Q: The target is a DUF6314 domain-containing protein from Rhodobacterales: MLTLADFAGTWRLHRTIEDHLGPPGRFEGVASLRPEGDGLRYREDGVLRLGDGPAMAAHRDYLWHHAGDLIEVRFPDGRPFHAFRPEGCAPGTDHPCGLDLYRVTYDVTAWPAWGTEWVVTGPAKDYRMRSAYRRA

The starting binder is a nanobody, numbered sequentially along its chain: EVQLQASGGGLVQPGGSLRLSCAASGITLEYFIMSWYRQAPGKQREVVATIPNVDNIHYQDSVEGRFTISRDMAKNTVYLQMNSLKPEDTAVYFCNAYLPYFESLNYWGQGTQVTVSS

Structure prediction before any mutation:
């Protein structure tokens, strides 16, 4: 079973977006997990393209901490987001948000390559994001 | 810089109509989910209408049939046509441009006041 420290460092990130209510998307970027407090600060930066549209710079930030055998992921303001077990290929905890539902799977079976899949459903949302991480 | 400029609010009698506009610069509306929200005094901000990038439109139950969201790609502008207005529609109305994939791609306009009273 991996620990939080195993994720520290810099990762090349490739993401595909399959959106049933919009054009397909691709994101290429870099994610870093760096010590902050008693956990890690997750930051990704990159370029998003939707369909044949223009390049758009985009980023995301999260806070990662141990929660027993799990890794807890919080938004930068400290609000809970989800948690996952850093082992095998397993679902993390669901994140309901209003009428939307965010479901995630983490796959660390090919470590140090790892990935995530988000499935998001709601009245105005119906998309799937697959992210692949490799050490930079 | 991304800017959303909402306009078209005002004072109107019950049963009247108003058309709100939200002009966008710094983004192309085609790729964003556009919404109108409203906030009455002492209440939480609530979504009124949403137009996704493929025209799958959603309305709050209380406004369906009375309000229409639309967009004009040439003017990079989203509209909210409000008909059969009621006193309970009184609020500050805000437009929002959002891509759900990244929190950094979430923009808010300044509000425009809508007041419905006799």
């Amino acid at each position: 079973m991996l620990t939080l420290a195993d994720f520290a460092g810099t990762w090349r990130l490739h993401r595909t977006i399959e959106d049933h209510l919009g054009p397909p998307g691709r994101f290429e970027g870099v994610a870093s997990l760096r010590p902050e407090g008693d956990g890690l600060r997750y930051r990704e930066d990159g370029v998003l393209r939707l369909g044949d549209g223009p390049a758009m710079a985009a980023h995301r930030d999260y806070l990662w901490h141990h929660a027993g055998d799990l890794i807890e992921v919080r938004f930068p303001d400290g609000r809970p987001f989800h948690a996952f077990r850093p082992e095998g290929c397993a679902p993390g905890t669901d994140h309901p948000c209003g009428l939307d539902l965010y479901r995630v799977t983490y796959d660390v079976t090919a470590w140090p390559a790892w990935g995530t899949e988000w499935v998001v459903t709601g009245p105005a949302k119906d998309y799937r994001m697959r992210s692949a991480y490799r050490r930079a | 810089e991304v800017q959303l400029q909402a306009s078209g609010g005002g004072l109107v009698q019950p049963g009247g109509s108003l058309r709100l506009s939200c002009a966008a610069s710094g983004i192309t509306l085609e790729y964003f989910i556009m919404s109108w929200y409203r906030q009455a005094p002492g209440k939480q901000r609530e979504v009124v209408a949403t137009i996704p990038n493929v025209d799958n439109i959603h309305y709050q139950d209380s406004v369906e049939g009375r309000f229409t969201i639309s967009r004009d790609m040439a003017k990079n502008t989203v509209y909210l046509q409000m008909n059969s207005l009621k006193p309970e529609d009184t609020a500050v109305y805000f437009c929002n441009a959002y891509l759900p994939y990244f929190e950094s791609l979430n923009y808010w306009g300044q509000g425009t006041q809508v007041t419905v009273s006799s």

How does it sit?

A: Every structure and outcome here is predicted, with no binding measurements involved. CDR3 lies across the target's strands. Binder Y101 packs against target I17, D19, L50, Y127 and M129 and hydrogen-bonds to D19, while binder F102 meets target F27, L48 and A58 through R60. CDR1 touches target L50, G53 and M56, and CDR2 touches target loop residue L21.

Q: Should Y101L with S104R be considered a predicted downgrade from this parent?

A: Yes, a large one, with no reliable pose. Leucine cannot make Y101's hydrogen bond to target D19, and arginine may crowd the spot where S104 bonded to the target's H59 backbone.

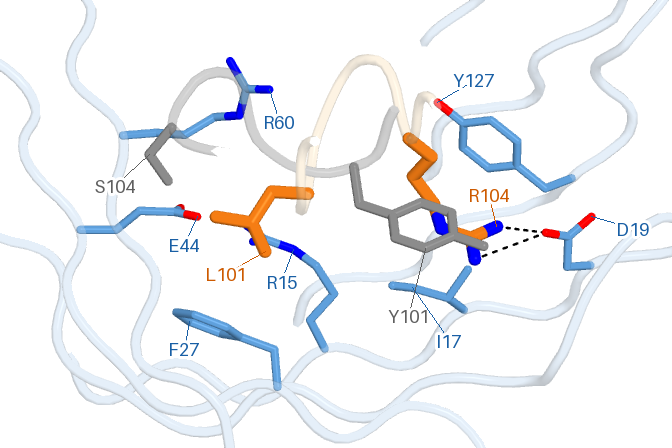
Y101L and S104R near target I17, D19 and R60, with old side chains gray, new ones orange and target residues blue. Only one of the repeated predictions is pictured each time, with dashes for its possible hydrogen bonds; a bond that most other predictions lack is treated as absent in the text.

Q: Say we engineer in Y31W, F32A, P100L and S104R. Predicted gain, loss or no real change?

A: A heavy loss, and the binder's placement becomes uncertain. Alanine removes the ring that met target M56, and leucine loosens the backbone where P100 met target K125 and Y127. Any of the four edits could contribute.

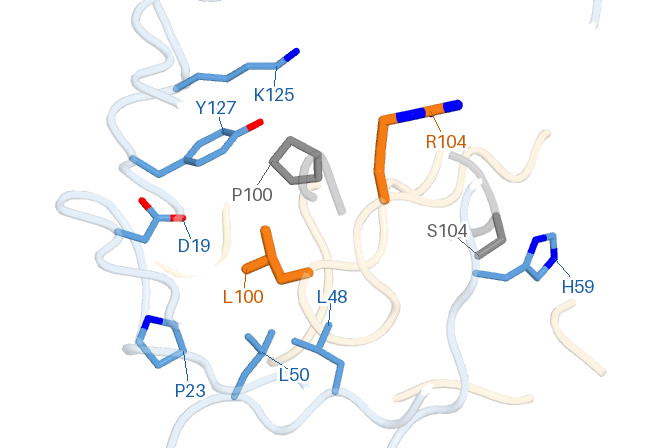
S104R and P100L overlaid on the parent's pose, near target H59, K125 and Y127.

Q: If we make Y31P and Y101S, do we lose predicted affinity?

A: Yes, it falls sharply, and no convincing complex forms. Both aromatic rings go, one from target L50 and G53, the other from the patch around target I17 and Y127, which serine is probably too small to cover.

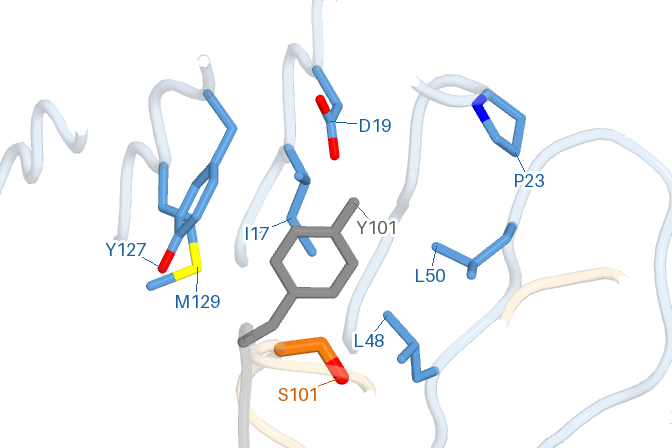
Y101S overlaid on the parent's pose, near target I17, D19 and Y127.

Q: True or false: Y31H with N56R is expected to outperform the parent.

A: True, and this becomes the parent. In CDR1, H31 keeps target L50 and trades G53 for P23. In CDR2, R56 lies against target L21 as asparagine did. Such small contact changes don't clearly explain the gain.

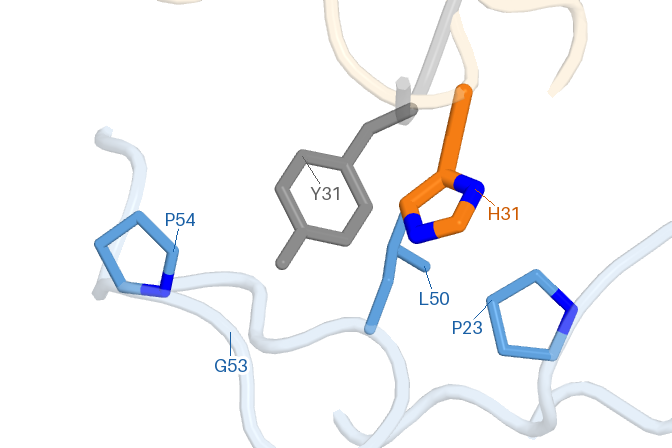
Y31H beside target P23, L50 and G53.

Q: Is Y98D with Y101F a predicted downgrade?

A: Yes. In CDR3, D98 replaces tyrosine's hydrogen bond and packing against target K125 with a salt bridge. F101 retains most of its packing but loses target M129 and, lacking a hydroxyl, the bond to D19. That bond may matter, though several neighboring contacts also shift.

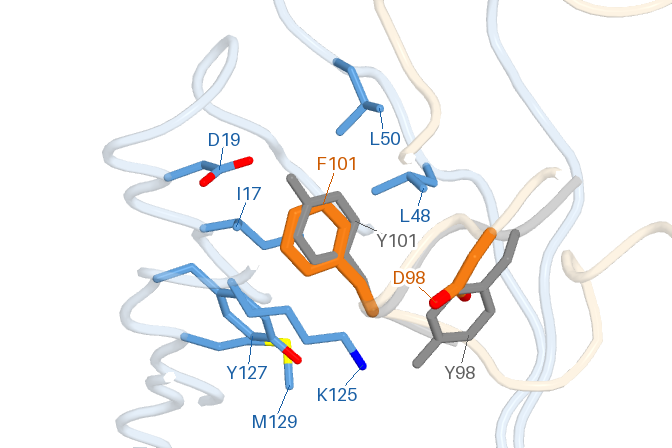
Y101F and Y98D near target D19, K125 and M129.

Q: Say we introduce I33M, P100D, Y101L and L105F. Gain or loss in modelled binding?

A: A large loss, without a dependable pose. Binder I33 only grazed target A124, and L105 rested on target A58. The likelier trouble is replacing both P100 and Y101, which removes a rigid, ring-bearing pair from against target Y127.

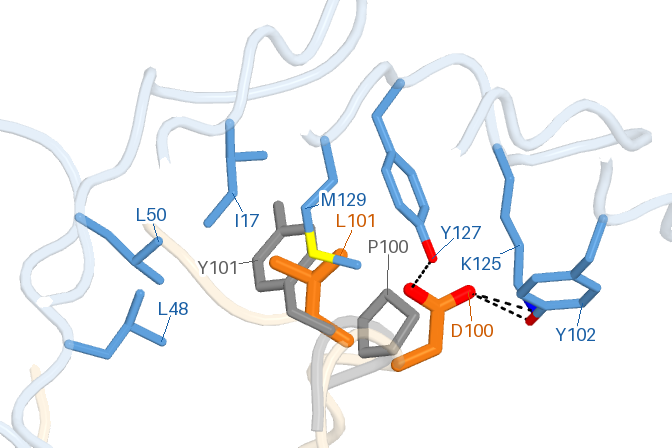
Y101L and P100D near target I17, K125 and Y127.

Q: If we make R56N, Y98R, P100A and S104R, does predicted affinity drop?

A: Yes, steeply, and the pose is unresolved. R56N undoes a retained edit, Y98R replaces a partner of target K125, and P100A removes the ring beside target Y127. S104R recurs too, so the cause cannot be singled out.

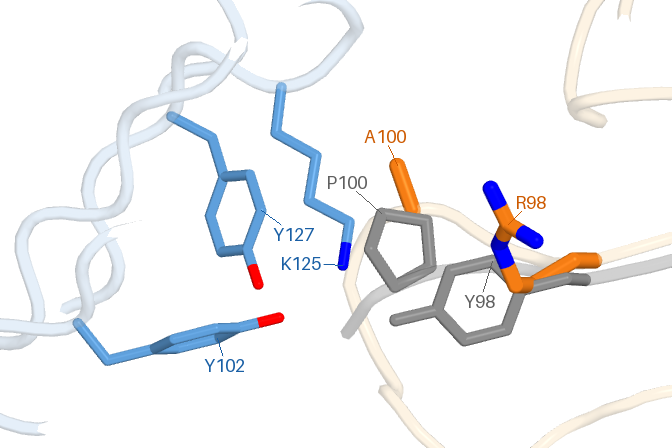
P100A and Y98R near target K125 and Y127.

Q: True or false: R56E, L99V, Y101G and S104M together should beat the parent in prediction.

A: False, they fall far behind, with no trustworthy placement. Glycine strips away Y101's whole side chain, and valine shortens the residue that reached target L50 and M56. Lost hydrophobic packing is a plausible cause, though the charge reversal and bulkier 104 could contribute.

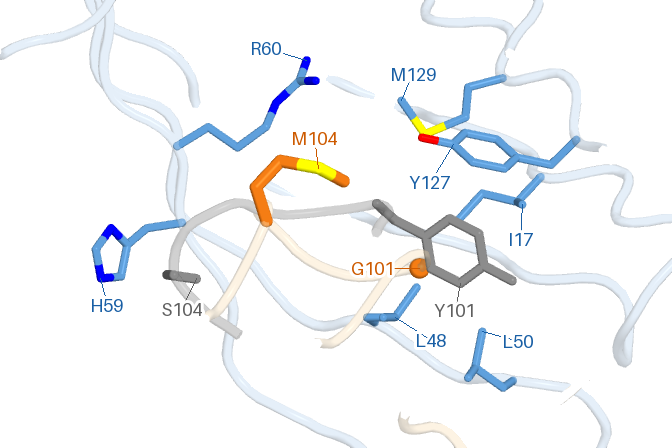
Y101G and S104M overlaid on the parent's pose, near target I17, H59 and Y127.

Q: Does T28I with S104N count as a predicted downgrade?

A: No, a large upgrade, and both are carried forward. In CDR1, T28 had no lasting contact, whereas I28 packs on target P54. N104 keeps serine's bond to the target's H59 backbone and adds one to the A57 backbone. An amide can both donate and accept, which probably suits this exposed stretch of strand. Binder E103 also gains a backbone bond to target H59, while Y98 loses its hold on target K125.

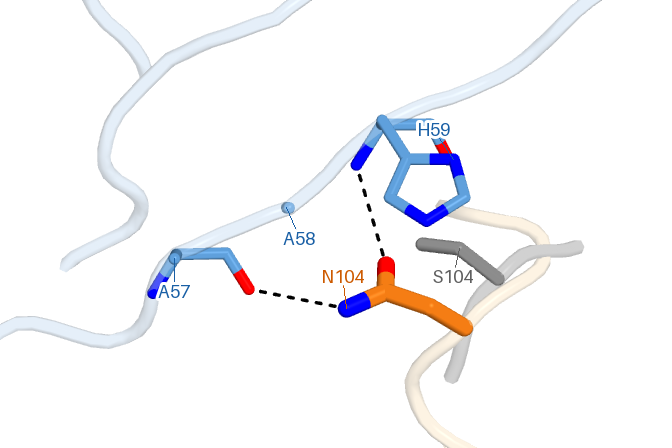
S104N alongside target A57, A58 and H59.

Q: Say we build in P52V, H58F, Y98R and F102Y. Is a gain or a loss expected?

A: A gain, making this the parent. Y102 gives up target L48, but its hydroxyl bonds to target R15 and E44, apparently suiting a site with both aromatic and charged residues. In CDR2, V52 adds target L21 to its A124 contact, and F58 settles on target P123 and A124, where histidine made no steady contact. R98 stays clear of the target, and binder E103 loses its recent contacts. No single edit can be credited.

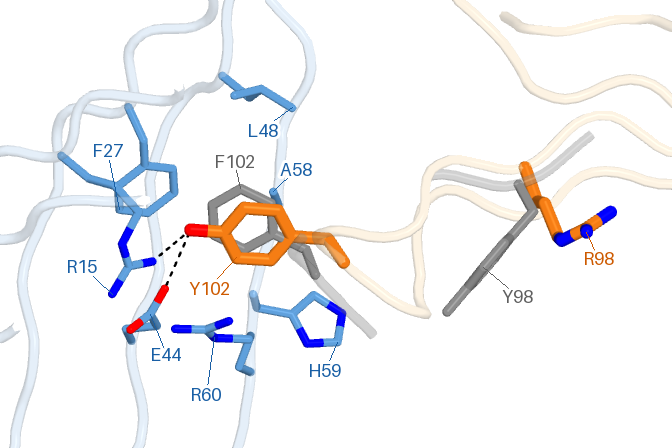
F102Y and Y98R, shown with target R15, F27 and E44.

Q: If we make V52Y and N104S, do we lose modelled affinity?

A: Yes, a great deal. Serine forfeits the bond to the target's A57 backbone, which supports asparagine's value here. But Y52 also loses target L21, while binder R56 leaves L21 and F58 leaves target P123, so the larger ring may be disturbing CDR2.

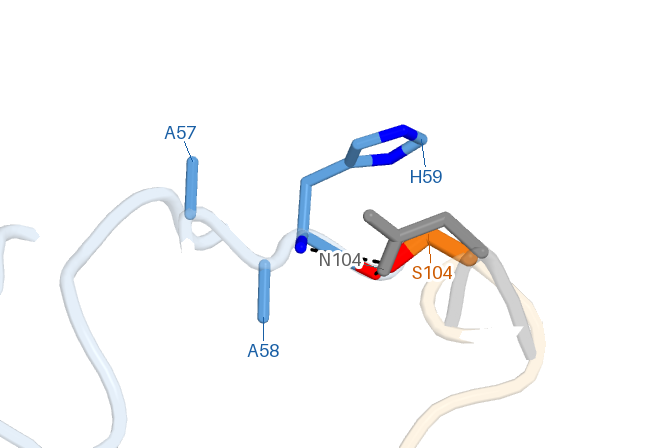
N104S alongside target A57, A58 and H59.

Q: True or false: R56L with Y102H is predicted to outperform the parent.

A: False, it underperforms. H102 preserves tyrosine's packing and its bonds to target R15 and E44. L56 still touches target L21 but cannot make the hydrogen bond that arginine forms to the target's P123 backbone in this parent. That is the clearest loss, although the smaller ring at 102 may also cost something.

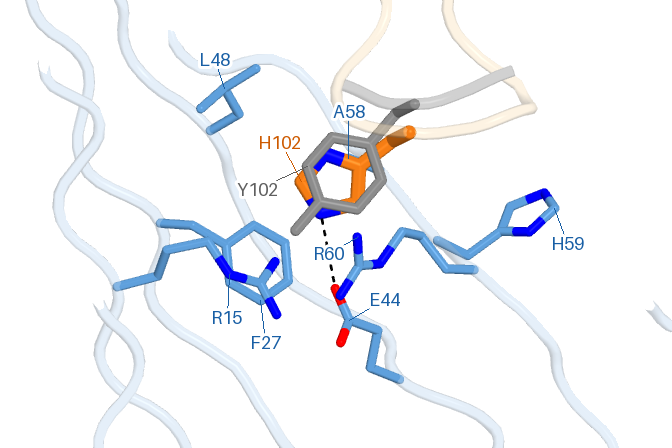
Y102H among target R15, F27, E44 and R60.

Q: Should H31K with N104Y be considered a predicted downgrade?

A: Yes, a severe one, with no credible pose. Lysine replaces the ring against target P23 and L50, and tyrosine removes the amide that bonded to the target's A57 and H59 backbone. Large side chains at 104 consistently accompany a lost pose, though always alongside other edits.

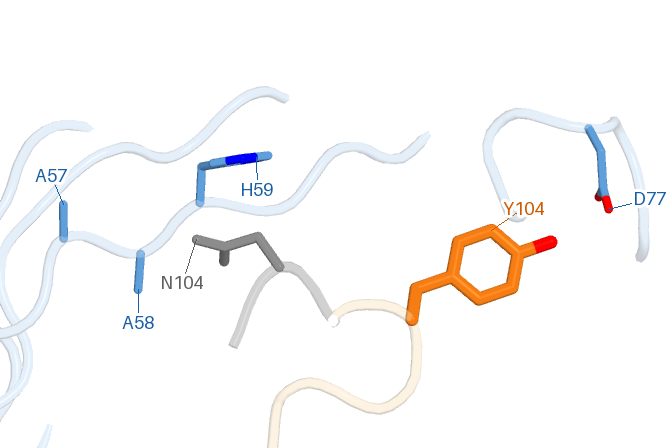
N104Y overlaid on the parent's pose, near target A57, A58 and H59.

Q: Say we engineer in Y101E and L105V. Predicted gain, loss or no real change?

A: A large loss. E101 still packs against target I17, Y127 and M129, but puts a negative charge beside target D19, probably turning a hydrogen bond into repulsion. V105 loses target M56 and only brushes A57 and A58. Binder N104 also loses its bond to target A57.

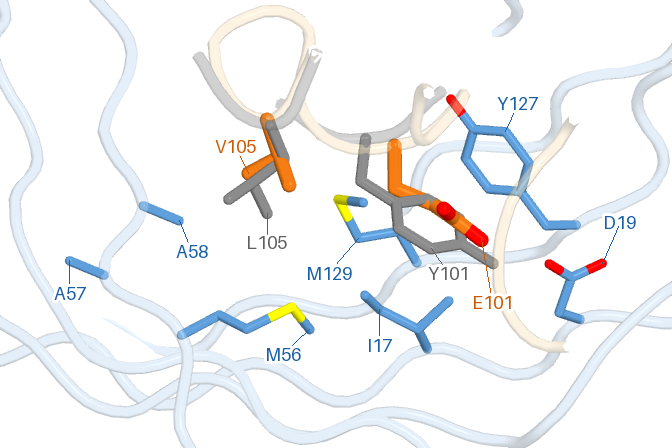
Y101E and L105V near target I17, D19, M56 and A58.

Q: If we make V52E and N53S, does computed affinity fall?

A: Yes, substantially. E52 loses target L21 and scarcely reaches A124, suggesting that a charge fits poorly between these nonpolar residues. S53 drops asparagine's hydrogen bond to the target's L21 backbone, and binder H31, F58 and L99 lose contacts too.

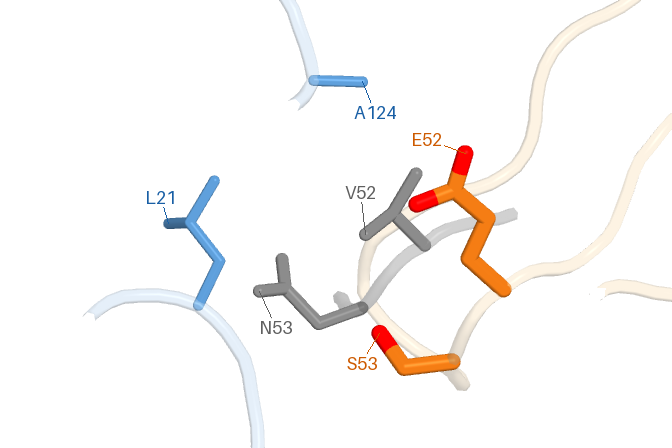
V52E and N53S beside target L21 and A124.

Q: True or false: F32T, R56S, Y102N and L105V together are expected to beat the parent.

A: False, they do far worse, and the binder finds no clear position. Each edit shrinks a contacting residue: F32 and L105 met target M56, R56 reached target L21 and P123, and Y102 spanned target F27, R15 and E44. The combined loss is probably too much.

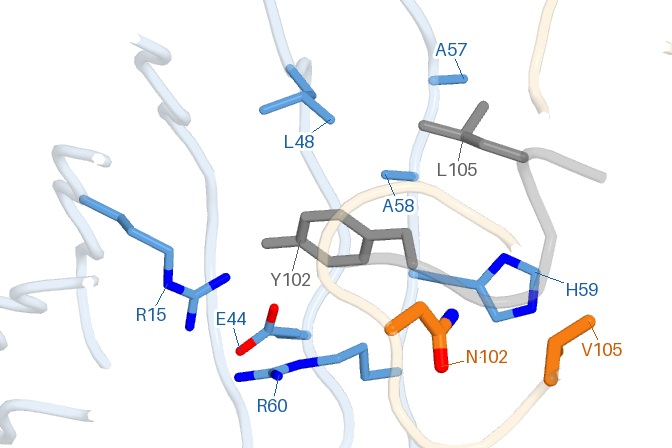
Y102N and L105V near target R15, E44 and A58.

Q: Which design comes out best?

A: The one carrying T28I, Y31H, P52V, N56R, H58F, Y98R, F102Y and S104N. It is predicted to bind far better than the start, with a confidently modelled interface.

Its sequence is: EVQLQASGGGLVQPGGSLRLSCAASGIILEHFIMSWYRQAPGKQREVVATIVNVDRIFYQDSVEGRFTISRDMAKNTVYLQMNSLKPEDTAVYFCNARLPYYENLNYWGQGTQVTVSS

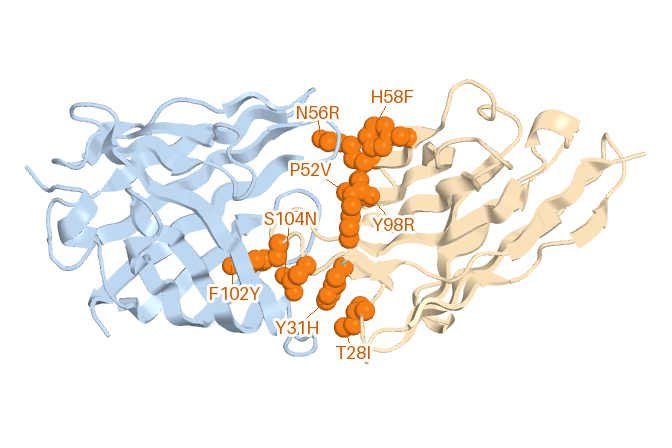
The final complex, with the target pale blue, the binder pale orange and side chains that differ from the start as orange spheres.

Q: What does this target want from a binder?

A: The predictions favor a CDR3 that combines packing with well-placed hydrogen bonds. That means proline at 100 against target K125 and Y127, tyrosine at 101 bonding to target D19, and a polar aromatic, preferably tyrosine, at 102 reaching target R15 and E44. Asparagine at 104 suits the target's A57 and H59 backbone, with leucines at 99 and 105 covering target L50 and M56.

In CDR2, they favor valine at 52 and phenylalanine at 58 against the target's loops, with N53 and R56 bonding to the backbone of target L21 and P123. In CDR1, I28, H31 and F32 cover target P54, P23 and M56.

They disfavor replacing Y101, notably with an acid, along with bulk at 104, a charge or large ring at 52, and shrinking several contact residues at once. Because every variant combines edits, each preference for a single position remains an inference.